Client: What stands out in this site on the HPr domain-containing protein from Bacillaceae?

Consultant: A methionine on one of its helices, with a long, flexible, greasy side chain. The site also takes in neighbouring strands. Bear in mind that the structures and binding effects we discuss all come from computation, not measurement.

Client: The target sequence is MVLKTIQLNRKSGLDSRAINQLVQVTSQFESDIYLTYNGHKVNCKSIMGVLSLAIPNNAEISLEASGSDDREALKQLIETIETLN

The starting binder, a nanobody, is QVQLVESGGGLVQAGGSLRLSCAASGSISGIRVMGWYRQAPGKERELVAAIILATGAGYYADSVKGRFTISRDNAKNTVYLQMNSLKPEDTAVYYCAAADIYRNKLYWGQGTQVTVSS

Modelled complex:
């Protein structure tokens, strides 16, 4: 299991386009992947789950991956998020 | 418990339109997003469209963008999917879904068949 906390920047939060890209990346991995914001934890492979968090700009979020490919999954997720900001 | 009641499916010729409705009832205070999935025979269920109930902001799969519009009527706890320019590839069972932020789970409707003939 690996965990990372990420500070999103001011330009945009996770809009629906960004969330779609994030979920498509997570769906490529076998690991269980969760996103936590403001005390709520959702399956990061679920577009509707992530949308329901209503993550604003400048939010602090946590990503958690657990499984055989968890380190690579988290690396790809962080890279994806950095390119979307 | 959350109950989702779907309506509006049917048979339509390619190029035609259908409007799906989904009414939510029960313990819905945690429902922040509603939307539609579809499943064609032999394929995995895929998210088609979703709407954030508080803002009306919508998500659309690339395959339906520009043709489908999701909307909501918060007074009736109902979401609608307007499906225009329908293609045979849109043929599937369409399921209403609702995301409960407190339970980290989706609630599902029973599904309504949409069939698009060429």
């Amino acid at each position: 299991m690996v965990l990372k906390t990420i500070q999103l920047n001011r330009k945009s939060g996770l809009d629906s386009r960004a969330i779609n890209q994030l979920v498509q990346v997570t769906s490529q991995f076998e690991s269980d992947i969760y996103l936590t914001y403001n005390g709520h934890k959702v399956n990061c492979k679920s577009i509707m789950g992530v949308l329901s968090l209503a993550i604003p700009n400048n939010a602090e979020i946590s990503l958690e991956a657990s499984g055989s490919d968890d380190r690579e999954a988290l690396k790809q997720l962080i890279e994806t998020i950095e390119t979307l900001n | 418990q959350v109950q989702l009641v779907e309506s509006g499916g049917g048979l339509v010729q390619a190029g035609g339109s259908l409007r799906l409705s989904c009414a939510a009832s029960g313990s819905i205070s945690g429902i922040r997003v509603m939307g539609w999935y579809r499943q064609a025979p032999g394929k995995e269920r895929e998210l088609v469209a979703a709407i954030i109930l508080a803002t009306g902001a919508g998500y659309y799969a690339d395959s339906v963008k520009g043709r489908f519009t999701i909307s909501r009527d918060n007074a009736k706890n109902t979401v609608y999917l307007q499906m225009n320019s329908l293609k045979p590839e849109d043929t599937a069972v369409y399921y209403c879904a609702a995301a409960d932020i407190y339970r980290n789970k989706l609630y599902w409707g029973q599904g309504t068949q949409v069939t698009v003939s060429s």

Consultant: Numbering runs sequentially along each chain, without an antibody scheme. That methionine is the target's M48, and the binder surrounds it with V33, Y37, L47, A97, A99 and L106.

Client: Take I101L first. The binder's I101, in CDR3, rests against the target's H40 and L53. Is the mutant predicted to bind weaker or stronger than the starting design?

Consultant: Probably neither; the predictions are roughly equal. Leucine reaches the same residues, so moving the side chain's branch point seems to matter little. I101 stays.

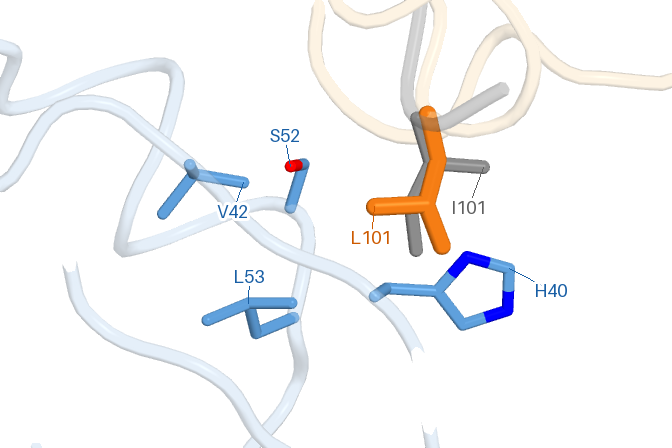
I101L is shown with the old side chain gray, the new one orange, and the target's H40, V42, S52 and L53 blue. In every panel, a dashed line is a polar contact in that particular model; the text goes by what most predictions agree on, which may be fewer bonds.

Client: In CDR2, Y59 lies against the target's S16, N20 and I47. Does Y59R reduce the binder's modelled hold?

Consultant: Yes, the predicted hold is greatly reduced, and no reliable docking emerges. A flexible, charged arginine is probably a poor substitute for a flat ring beside the hydrophobic I47.

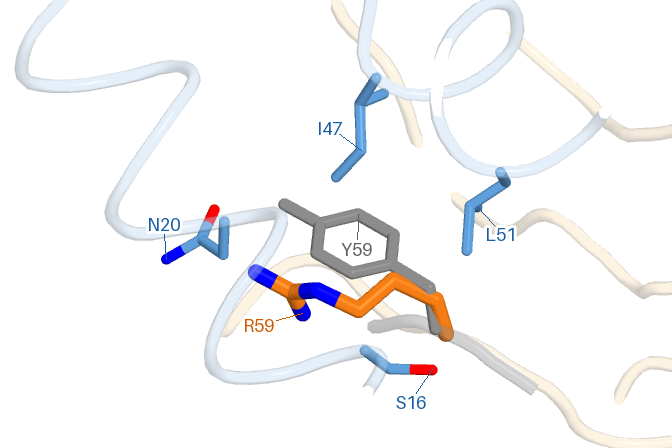
Y59R is shown with the target's S16, N20, I47 and L51.

Client: A99, in CDR3, touches the target's M48. Should we expect tighter or looser binding after A99H?

Consultant: Tighter, by prediction. Histidine keeps M48, extends to the target's G49 and S52, and hydrogen-bonds to S52. The binder's R32 also gains a hydrogen bond to the S52 backbone, and its I101 now meets that serine. The ring apparently fills spare room while supplying a polar partner. This mutant becomes the current lead.

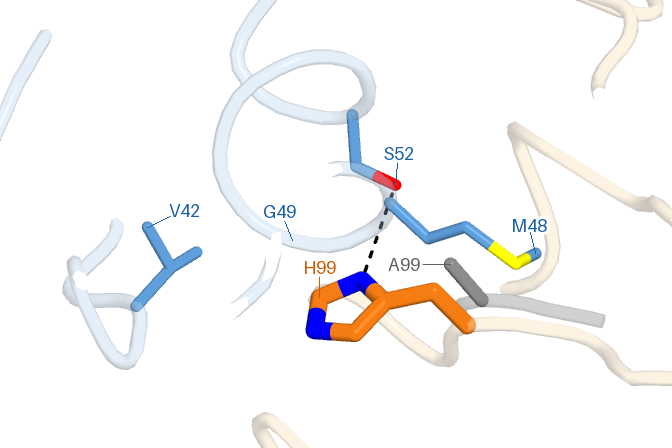
A99H is shown with the target's V42, M48, G49 and S52.

Client: Y102, also in CDR3, leans on the target's H40. Does Y102L impair computed binding?

Consultant: No, predicted binding is left about intact. Leucine only grazes H40, which suggests the tyrosine's contact contributes little. The current lead is unchanged.

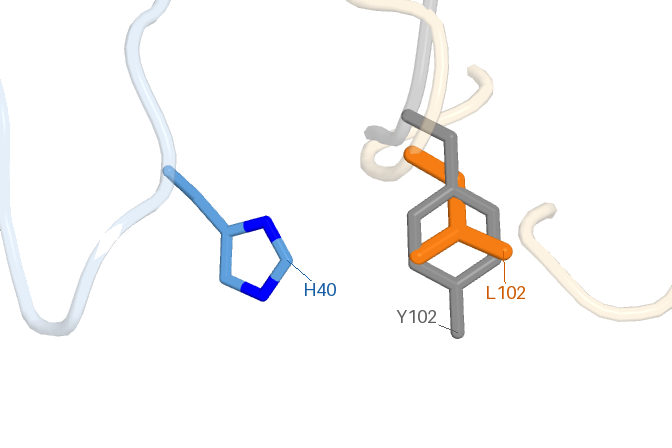
Y102L is shown with the target's H40.

Client: A50, in CDR2, just brushes the target's M48 and L51. Is A50V expected to bind weaker or stronger than the current lead?

Consultant: Weaker, as modelled. Valine makes fuller contact with both, but the binder's framework residue L47 loses touch with M48. The added bulk may disturb an existing fit, so A50 stays.

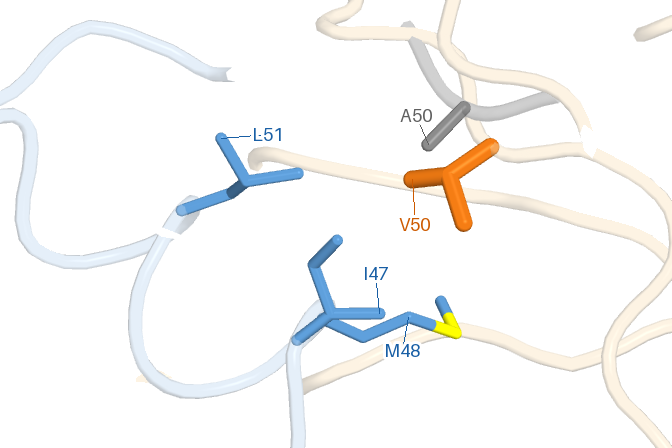
A50V is shown with the target's I47, M48 and L51.

Client: Now G35W, I101N and N104W together. G35, in CDR1, grazes the target's M48, and I101 touches H40, S52 and L53. N104, in CDR3, meets V42 and hydrogen-bonds to the backbone of K41 and N43. Is the modelled hold reduced?

Consultant: Yes, drastically in the prediction, which finds no dependable placement. Tryptophan might crowd M48, asparagine gives up a greasy contact, and W104 cannot bond as N104 does. We can't divide the blame among them.

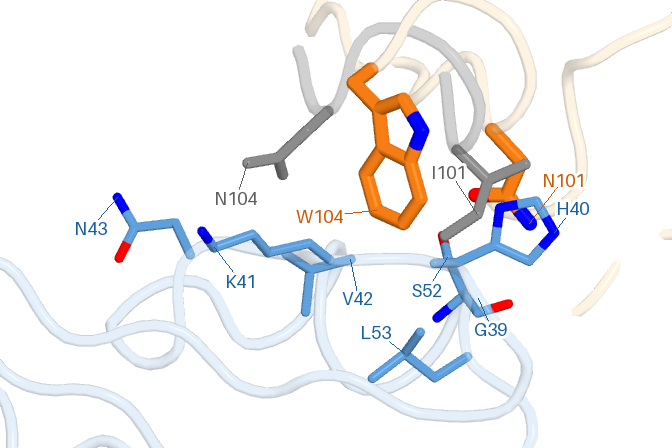
N104W and I101N are laid onto the current lead's pose, with the target's G39, H40, K41, V42, N43, S52 and L53.

Client: Next, G35F, I101V and Y102L, where the old residues face the target's M48, the H40, S52 and L53 patch, and H40, respectively. Tighter or looser?

Consultant: Far looser, as modelled, again without a trustworthy complex. Y102L was tolerated alone, so suspicion falls on the other substitutions or on the combination.

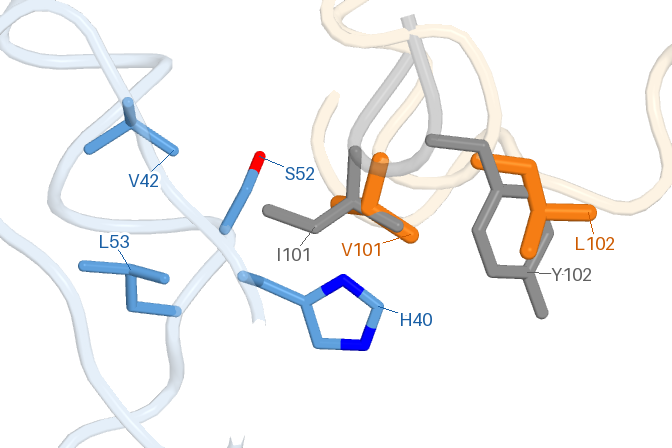
I101V and Y102L are laid onto the current lead's pose, with the target's H40, V42, S52 and L53.

Client: Is I101Y, at that same patch of H40, S52 and L53, expected to impair binding?

Consultant: Yes, predicted binding is impaired. Tyrosine keeps those contacts and adds a hydrogen bond to H40, but the binder's R32 loses its bond to the S52 backbone. The larger ring may unsettle its neighbours, costing more than the new bond returns.

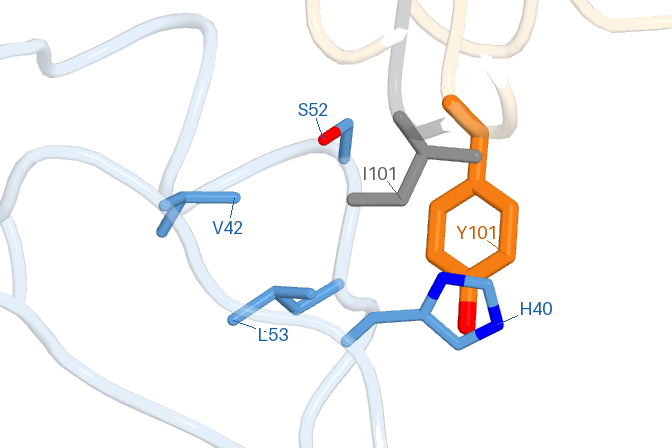
I101Y is shown with the target's H40, V42, S52 and L53.

Client: N104 touches the target's V42 and bonds to the backbone of K41 and N43. Is N104L predicted to bind weaker or stronger?

Consultant: Weaker, the prediction says. Leucine nestles against the target's Y34 and V42, but its side chain cannot hydrogen-bond, and R32 again loses its bond to S52. Exposed backbone along a strand seems to prefer a polar partner. N104 stays.

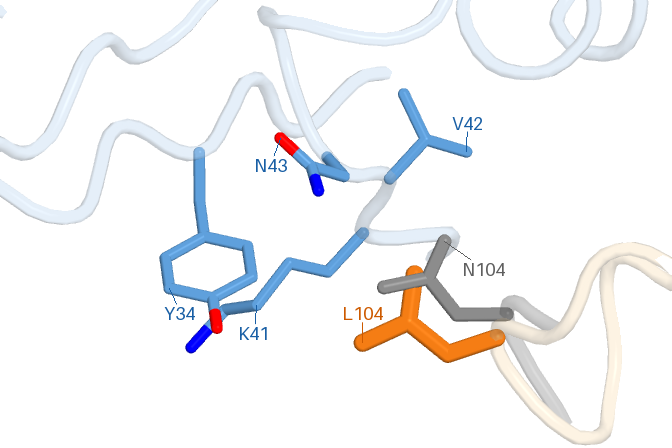
N104L is shown with the target's Y34, K41, V42 and N43.

Client: Consider R32F, Y59F and L106A. R32, in CDR1, touches the target's S52 and bonds to its backbone. Y59 now touches S16, and L106, in CDR3, touches M48. Do these reduce the predicted hold?

Consultant: Yes, the computed hold drops sharply. F59 keeps S16, but F32 merely skims S52 and A106 makes no lasting contact. The binder's H99 also loses its bond to S52, and N104 slips off V42. Weakening the contacts at both S52 and M48 is a plausible cause, though no substitution is isolated.

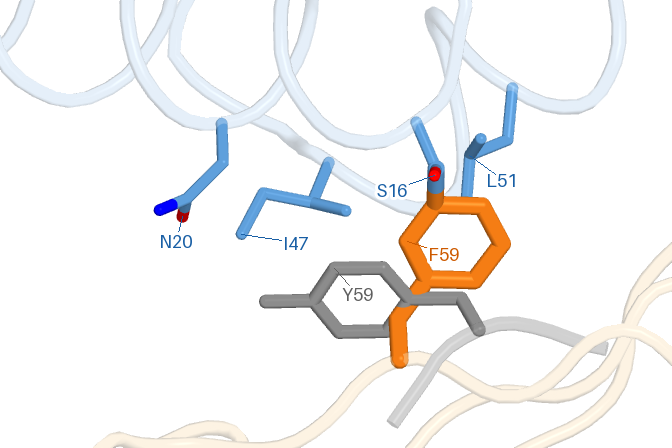
Y59F is shown with the target's S16, N20, I47 and L51.

Client: G35V alone, then, where glycine only grazes the target's M48. Tighter or looser?

Consultant: Much looser in the prediction, with no credible binding arrangement. Glycine's lack of a side chain probably leaves room for the methionine. If even valine is too much, crowding here could also explain the mutants carrying W35 and F35.

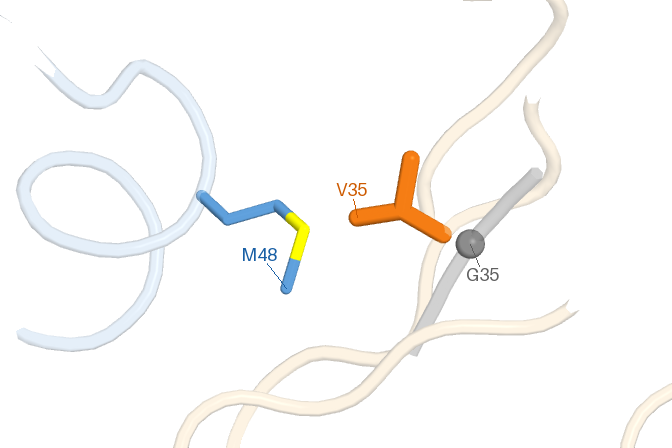
G35V is shown with the target's M48.

Client: What about G35Y, I101P and N104V? They replace the glycine by the target's M48, the isoleucine on H40, S52 and L53, and the asparagine along K41, V42 and N43. Is modelled binding impaired?

Consultant: Yes, severely, by prediction; the binder finds no convincing position. Bulk at 35 may suffice, but proline could also distort CDR3, and valine offers the strand no side-chain hydrogen bond.

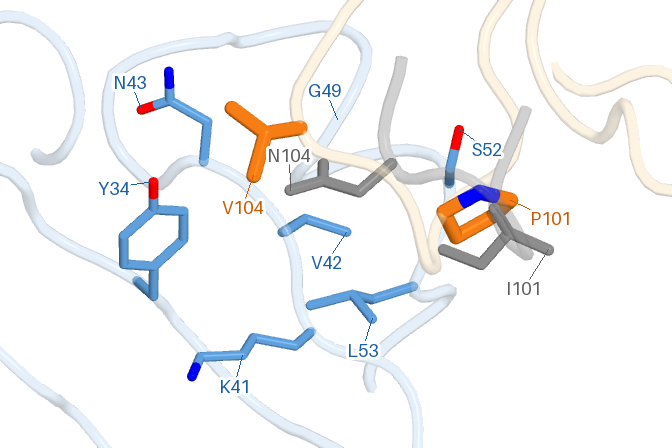
I101P and N104V are laid onto the current lead's pose, with the target's Y34, K41, V42, N43, G49, S52 and L53.

Client: Now A57T, Y59F and N104D. A57, in CDR2, has no lasting target contact, Y59 touches S16, and N104 meets V42 and bonds to the K41 and N43 backbone. Weaker or stronger?

Consultant: Stronger, as computed. T57 stays clear of the target, while F59 spreads over S16, N20, I47 and L51. D104 keeps V42 and the N43 bond, though not the K41 bond. Phenylalanine may suit the partly greasy helical surface, and aspartate can still accept a backbone hydrogen bond, but none earns individual credit. All three enter the current lead.

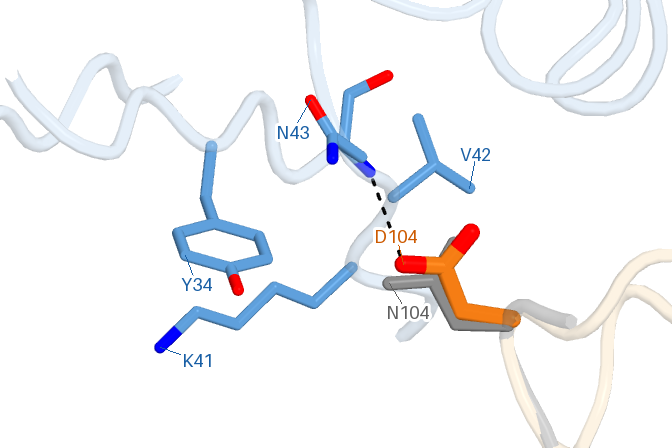
N104D is shown with the target's Y34, K41, V42 and N43.

Client: The binder's I52, in CDR2, lightly brushes the target's L51. Does I52V reduce the expected hold?

Consultant: No, the predicted hold becomes firmer. Valine has no persistent target contact, so the contacts don't explain the gain. V52 joins the current lead.

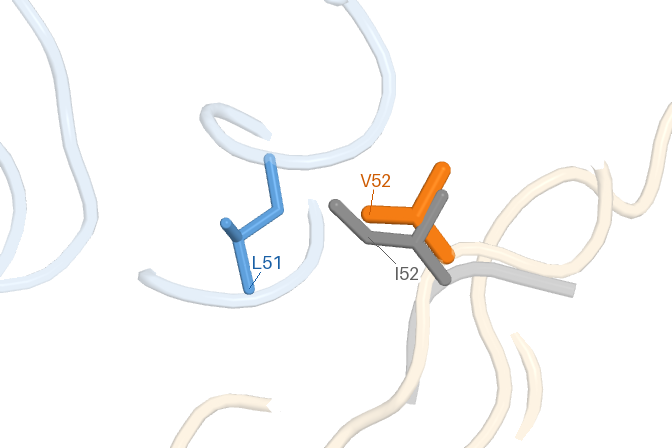
I52V is shown with the target's L51.

Client: I101 still touches the target's H40, S52 and L53. Tighter or looser after I101V alone?

Consultant: Neither, really, as computed. Valine keeps H40 and S52 but falls short of L53, and the binder's R32 loses a hydrogen bond it makes to H40 in the current lead. As with leucine, a modest aliphatic side chain appears sufficient. I101 stays.

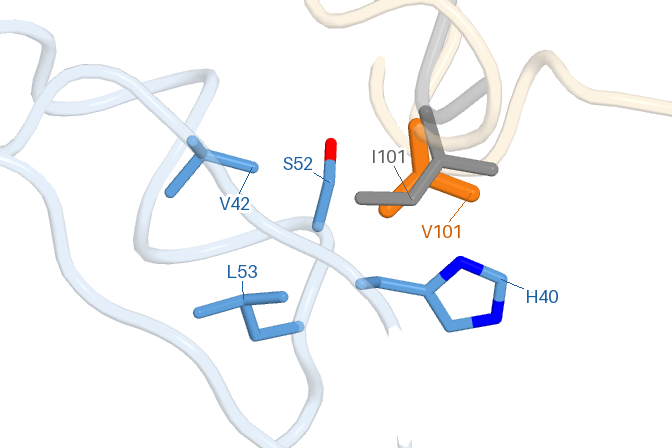
I101V is shown with the target's H40, V42, S52 and L53.

Client: T55, in CDR2, makes no sustained contact with the target. Does T55S impair modelled binding?

Consultant: No, predicted binding is essentially intact. Serine stays off the target too, so the lost methyl group presumably has little to do there. T55 is retained.

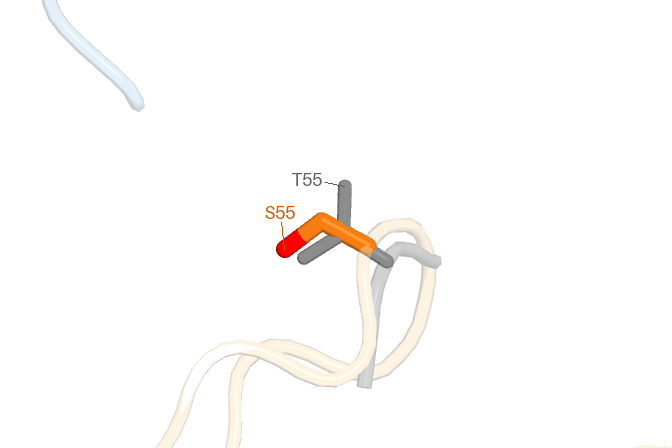
T55S is shown, with no target residue close enough to be drawn.

Client: A97, in CDR3, sits against the target's M48. Is A97G expected to bind weaker or stronger?

Consultant: Weaker, by prediction. Glycine hardly reaches M48, and although the binder's F59 regains a contact with L51, that doesn't compensate. Alanine's methyl group probably forms part of the wall around the methionine, so it stays.

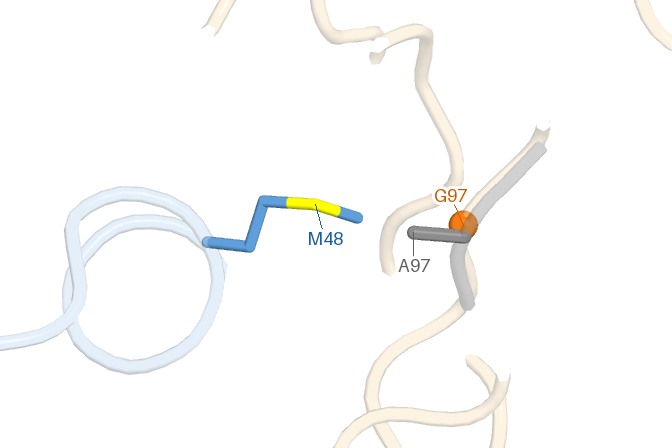
A97G is shown with the target's M48.

Client: R32 touches the target's S52 and hydrogen-bonds to its backbone and to H40. Does R32G reduce the computed hold?

Consultant: Yes, the expected hold is reduced. Glycine keeps no stable contact. Arginine's length and hydrogen-bond donors probably let it link the target's helix and strand, so R32 stays.

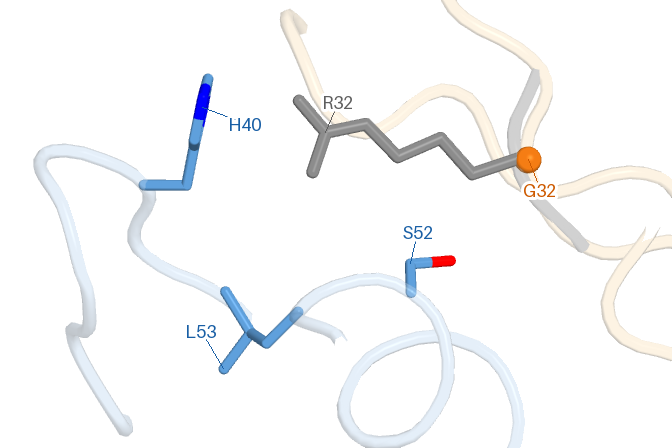
R32G is shown with the target's H40, S52 and L53.

Client: Which design comes out best overall?

Consultant: The one carrying I52V, A57T, Y59F, A99H and N104D. It is predicted to bind far better than the starting design, and its interface is modelled with confidence.

Its sequence is QVQLVESGGGLVQAGGSLRLSCAASGSISGIRVMGWYRQAPGKERELVAAIVLATGTGFYADSVKGRFTISRDNAKNTVYLQMNSLKPEDTAVYYCAAHDIYRDKLYWGQGTQVTVSS

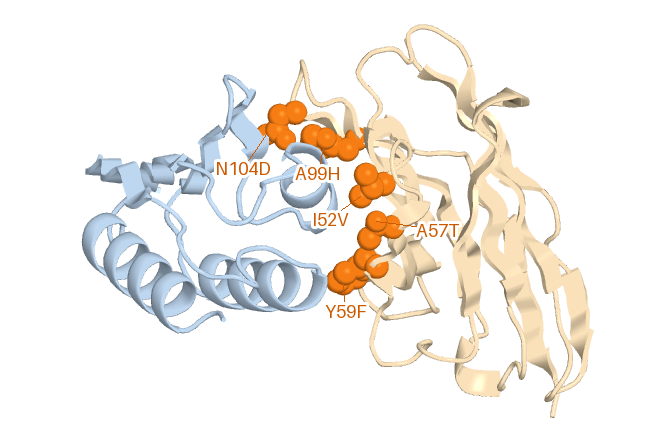
The whole final complex is shown with the target pale blue, the binder pale orange, and side chains that differ from the start as orange spheres.

Client: So what does this target want from a binder?

Consultant: The predictions favor a fitted, largely hydrophobic pocket for the target's M48, lined by the binder's V33, Y37, L47, A97, H99 and L106. Keep glycine at 35 and alanine at 50 and 97, since enlarging the former positions or trimming the last lowers predicted binding.

Around that pocket they favor well-placed hydrogen bonds: H99 to the target's S52, R32 to H40 and the S52 backbone, and a small polar residue at 104, aspartate or asparagine, to the N43 backbone. Position 59 suits an aromatic ring against the target's S16, N20 and I47, and 101 a modest aliphatic side chain by H40 and S52. Valine is preferred to isoleucine at the binder's 52 for unclear reasons, while 55 and 102 tolerate the substitutions tried.

They count against arginine at 59, tyrosine at 101, leucine at 104 and glycine at 32, and against gaining a new contact at the expense of those already holding M48 and S52.